Design review of a minibinder against a Prevotellaceae hexapeptide transferase

The starting design is a 69-residue minibinder whose three helices gather around the helical N-terminal segment of its target, a hexapeptide transferase (six repeat-containing protein) from Prevotellaceae. All structures and binding effects described here are inferred by computation, not observed in experiments.

Target sequence: MSRIINYFFIRIYTLFLRPRFAHLGKGTHIGWKALRLKGLQYISVGDKTFIASGAQLTAWDSHNGNRYNPSITIGNCCAIRENCHITAINCIAIGNHLLTGTNVLITDNSHGQSIREHMSMPFTERPLYSKGPVAIGNNVWLGNNVCVMPGVTIGDGAIIGANSVVTHNIPAYAVAAGIPAKVIKQL

Starting design: DDDDDAGRTPEQRAARRQAKAELEEIRESYERNGGSLTRADRERFLRVMQRLHEHGYIDDEFWDQVKAS

The binder's first helix lays Arg16 and Lys20 against target Phe16, while Leu23, Glu24, Ile26 and Arg27 between them cover target Phe9, Ile12 and Trp32. Binder Tyr30 and Gly35 hydrogen-bond to target Ser2. From the second helix, Phe45, Met49 and Leu52 meet a hydrophobic strip running from target Ile5 to Phe16, and the third helix rests on target Phe8 and Arg11. Each candidate is built on the best design so far, the incumbent, and compared with it.

R16H is expected to be a weaker binder than the starting design. Binder Arg16 lies against target Phe16 and hydrogen-bonds to its backbone. The shorter histidine may lack the reach for this, though the candidate has no reliable pose in which to check.

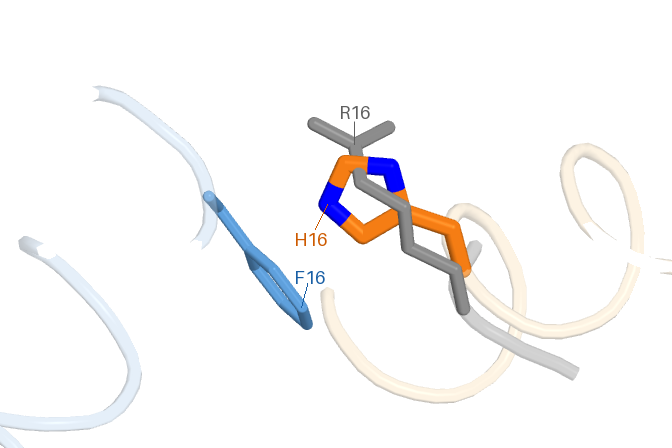
R16H beside target Phe16, with the old side chain in gray, the new one in orange and the target's residues in blue. Each close-up shows one of several predicted models, with close polar atoms joined by dashes; only those that persist from model to model count as bonds in the text.

With D4V/M49K, the expectation is a much weaker binder. Asp4, in the binder's opening loop, touches target Pro19 and Arg20, and binder Met49 covers target Ile12. Putting a charged lysine against that isoleucine is a plausible cost, but the complex is uncertain and neither mutation is tested alone.

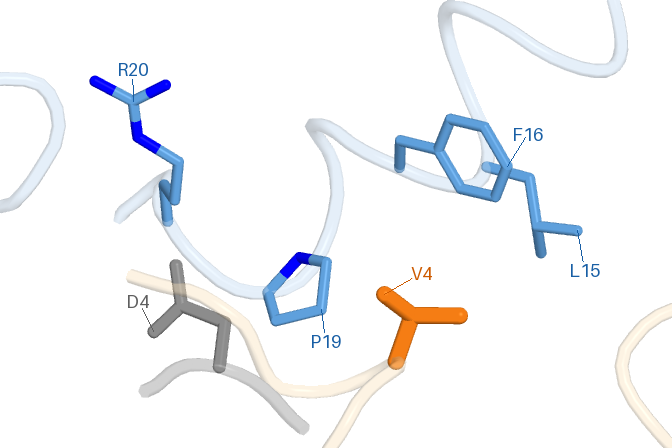
D4V laid onto the earlier design's pose, near target Leu15, Phe16, Pro19 and Arg20.

F45A/M49L, both in the second helix, is expected to make a far weaker binder. Binder Phe45 spans target Ile5, Phe8 and Phe9, so alanine would probably leave a hollow there. Leucine keeps position 49 hydrophobic but changes the shape offered to target Ile12. No dependable pose emerges, and the two effects cannot be separated.

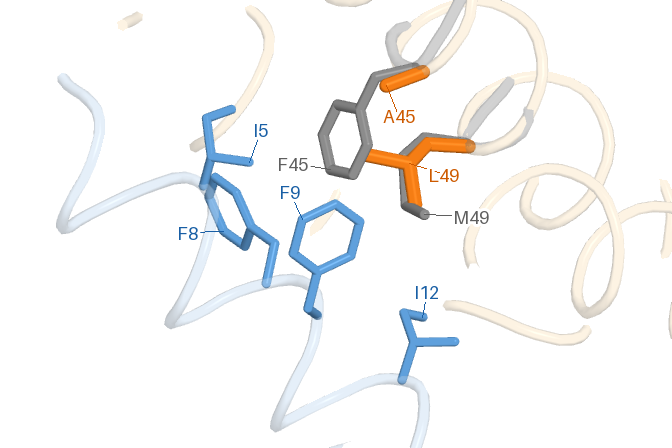
F45A/M49L laid onto the earlier design's pose, with target Ile5, Phe8, Phe9 and Ile12.

The E28V candidate is expected to be a weaker binder, so the starting design stays. Glu28, in the binder's first helix, has no consistent contact with the target, and the candidate's placement is uncertain, so contacts do not explain the result. Valine's low helix propensity is one possible cause.

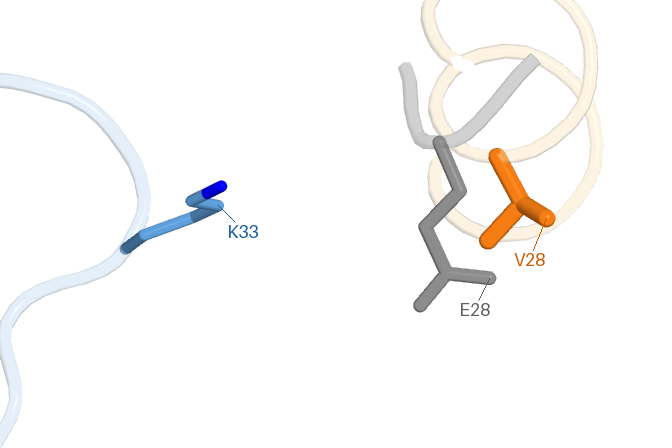
E28V shown with target Lys33.

R16K is expected to be a stronger binder and becomes the incumbent. Lysine still lies against target Phe16 but gives up the backbone hydrogen bond. Elsewhere, binder Glu24 gains a salt bridge to target Lys33, and binder Asp4 loses touch with target Pro19. Taken with the histidine result, this suggests that a long, flexible, positive side chain matters more at position 16 than the hydrogen bond does.

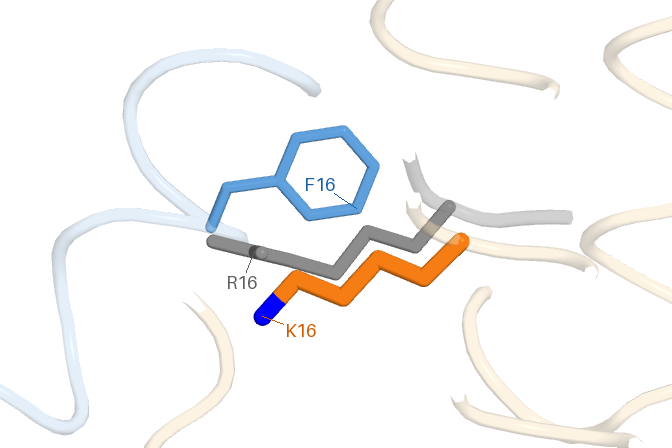
R16K next to target Phe16.

Y30F/R42N gives what is expected to be a weaker binder than the new incumbent, and is set aside. Without the hydroxyl, binder Phe30 cannot hydrogen-bond to the backbone of target Ser2, though it still touches Ser2 and Ile5 and adds Phe9. In the second helix, Asn42 loses the arginine's glancing contact with target Ile5. Binder Arg27 also loses a hydrogen bond to target Asn6, and binder Asp4 shifts from target Arg20 to Pro19. This pair alone does not show which mutation is responsible.

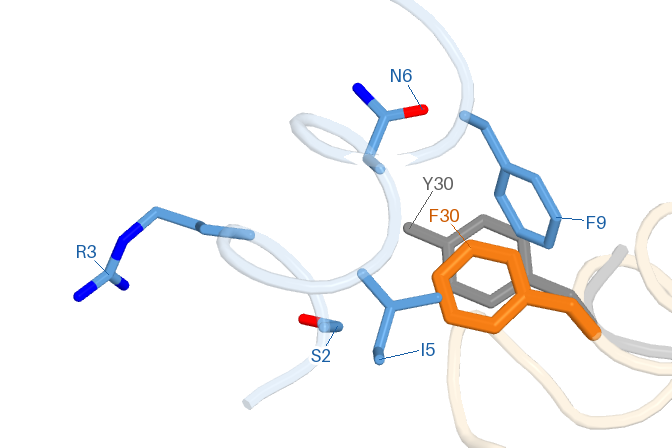
Y30F among target Ser2, Arg3, Ile5, Asn6 and Phe9.

For L52F, the prediction is a much weaker binder. Binder Leu52 fits against target Ile12 and Phe16. Phenylalanine is also hydrophobic but larger and more rigid, so crowding is a reasonable inference, although there is no trustworthy pose to confirm it.

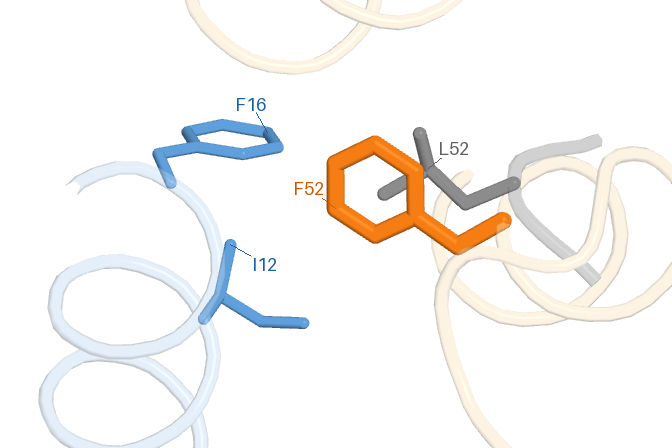
L52F with target Ile12 and Phe16.

E24Q/F45N is expected to be a far weaker binder. Neutral glutamine cannot keep the salt bridge from binder Glu24 to target Lys33, beside Trp32. Asparagine puts a small polar group where binder Phe45 meets the rings of target Phe8 and Phe9. The pose is unresolved and either mutation could be costly, but both candidates that remove Phe45 fare badly.

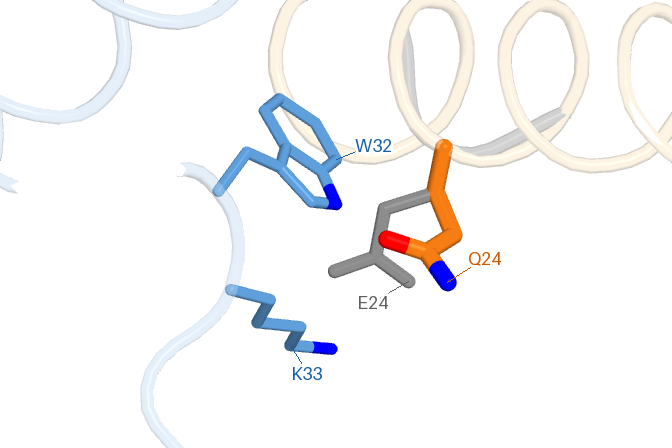
E24Q laid onto the earlier design's pose, beside target Trp32 and Lys33.

R27H yields an expected stronger binder, and it is carried forward with R16K. In the incumbent, Arg27 lies against target Phe9 and Trp32 and hydrogen-bonds to target Asn6. Histidine keeps both aromatic contacts and hydrogen-bonds to Trp32 instead. A compact polar ring may suit this aromatic site, and it probably reduces the positive charge near target Lys33. Target Phe9 also gains contact with binder Tyr30 while losing binder Leu23, and binder Asp4 regains target Pro19.

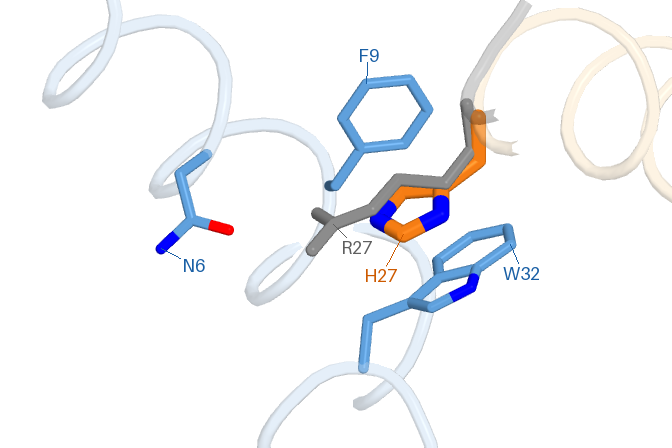
R27H with target Asn6, Phe9 and Trp32.

Q65E, in the third helix, is expected to be a comparable binder and is not adopted. Glutamate keeps the contact with target Phe8 and turns the hydrogen bond to target Arg11 into a salt bridge. The added attraction may be offset by the cost of drawing a charge away from water.

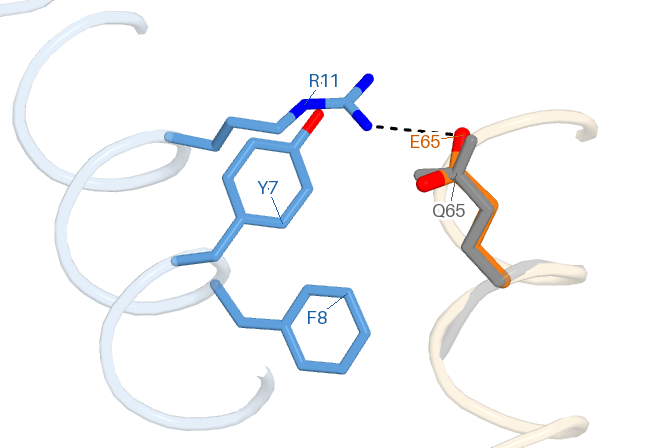
Q65E near target Tyr7, Phe8 and Arg11.

H27F is expected to leave a much weaker binder. Phenylalanine offers a ring to target Phe9 and Trp32, but it is bulkier than histidine and cannot hydrogen-bond to Trp32. The candidate cannot be placed with confidence, yet the result suggests that aromatic character alone is not enough here.

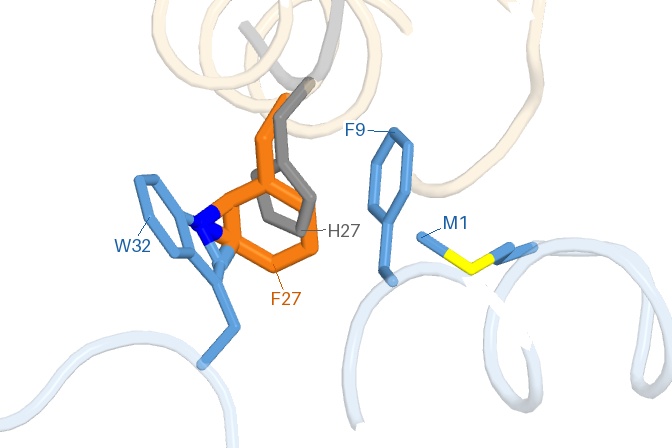
H27F with target Met1, Phe9 and Trp32.

The pair L37S/V66I is expected to produce a far weaker binder. Leu37, in the loop after the binder's first helix, covers target Ile5, and Val66 in the third helix touches target Phe8. Serine would withdraw hydrophobic cover and isoleucine would add bulk. With no settled pose, either or both could be the cause.

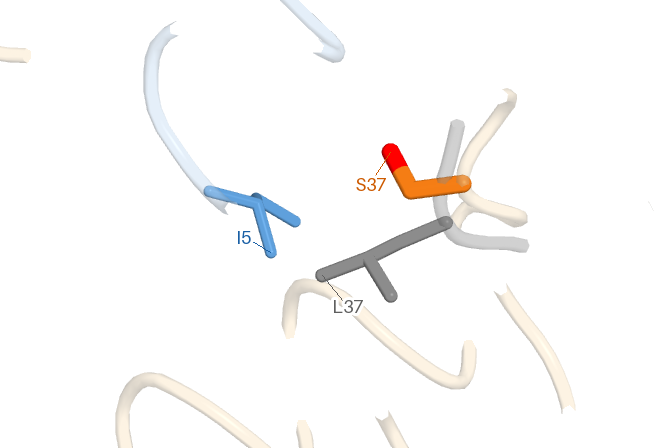
L37S beside target Ile5.

From H27L/F62Y, a much weaker binder is expected. Leucine cannot supply the hydrogen bond that binder His27 makes to target Trp32. Tyrosine adds a hydroxyl to the third-helix ring that rests on target Phe8 and Arg11, where it may be hard to accommodate. The outcome fits a need for polarity at position 27, but the pose is uncertain and the mutations are confounded.

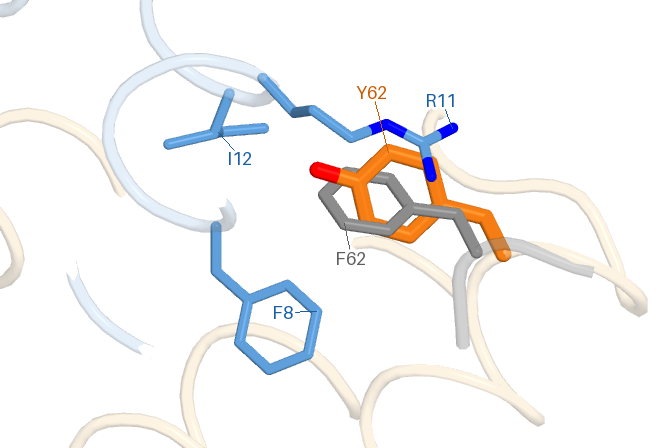
F62Y laid onto the earlier design's pose, with target Phe8, Arg11 and Ile12.

I26L/Y30F, both in the first helix, is expected to be a stronger binder and takes over as incumbent. Leu26 touches target Phe9, as isoleucine does. Phe30 keeps the tyrosine's contacts with target Ile5, Asn6 and Phe9, and rests against target Ser2 in place of the hydrogen bond. That bond therefore appears dispensable, and a better hydrophobic fit may explain the gain. Neither mutation can take sole credit, since Y30F also appears in an earlier losing candidate, with a different partner and without His27.

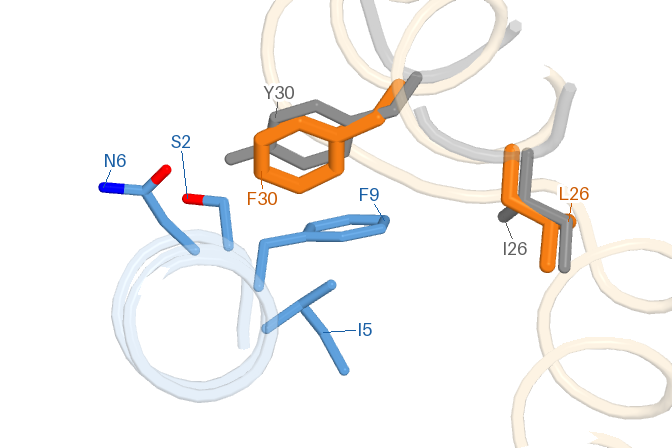
I26L/Y30F with target Ser2, Ile5, Asn6 and Phe9.

H27M/V66D is expected to be a far weaker binder and is dropped. Methionine lacks the ring and polar nitrogens with which binder His27 engages target Phe9 and Trp32, while aspartate brings a charge to where binder Val66 meets target Phe8. Both are plausible liabilities, and no reliable pose distinguishes them.

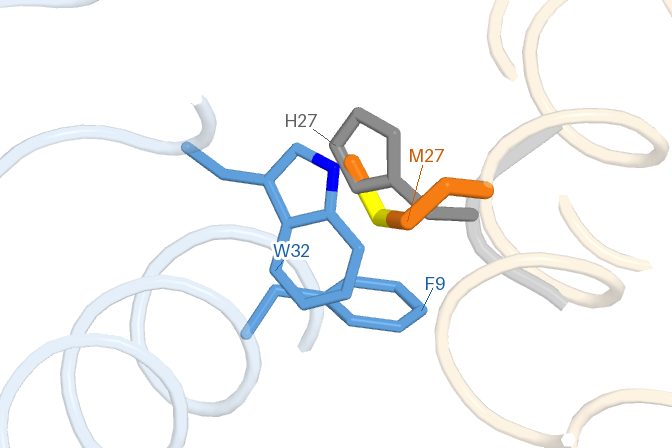
H27M laid onto the earlier design's pose, beside target Phe9 and Trp32.

The best design overall carries R16K/I26L/R27H/Y30F. It is expected to be a much stronger binder than the starting design, and its interface is modelled with confidence.

Final design: DDDDDAGRTPEQRAAKRQAKAELEELHESFERNGGSLTRADRERFLRVMQRLHEHGYIDDEFWDQVKAS

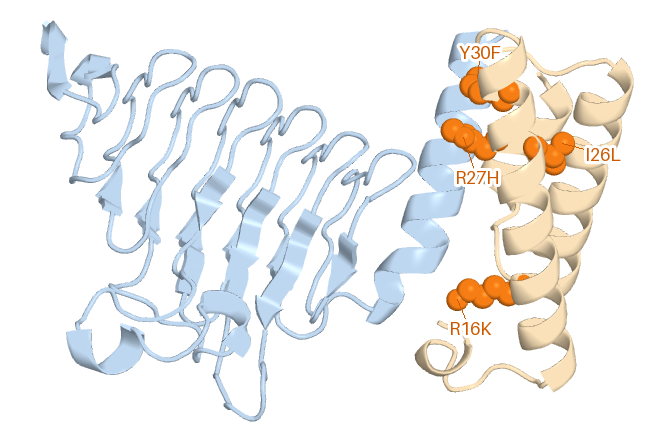
The whole final complex, with the target in pale blue, the binder in pale orange and the side chains that differ from the start as orange spheres.

The predictions favor a binder that covers the target's hydrophobic helical face with closely fitted nonpolar side chains. Binder Leu26, Phe30 and Phe45 surround target Phe9, and binder Phe45, Phe62 and Val66 meet target Phe8. Binder Leu23 and Leu52 cover target Ile12, with Leu37 over target Ile5. Around this core, the favored polar residues are lysine at 16 against target Phe16 and histidine at 27, which both touches and hydrogen-bonds to target Trp32. The best design also pairs Glu24 with target Lys33, while position 65 accepts either glutamine or glutamate opposite target Arg11.

The predictions disfavor phenylalanine at binder position 27 or 52, histidine at 16 and valine at 28. On the less direct evidence of paired mutations, they also argue against other nonpolar residues at 27, small or polar replacements at 37 and 45, and charges at 49 and 66.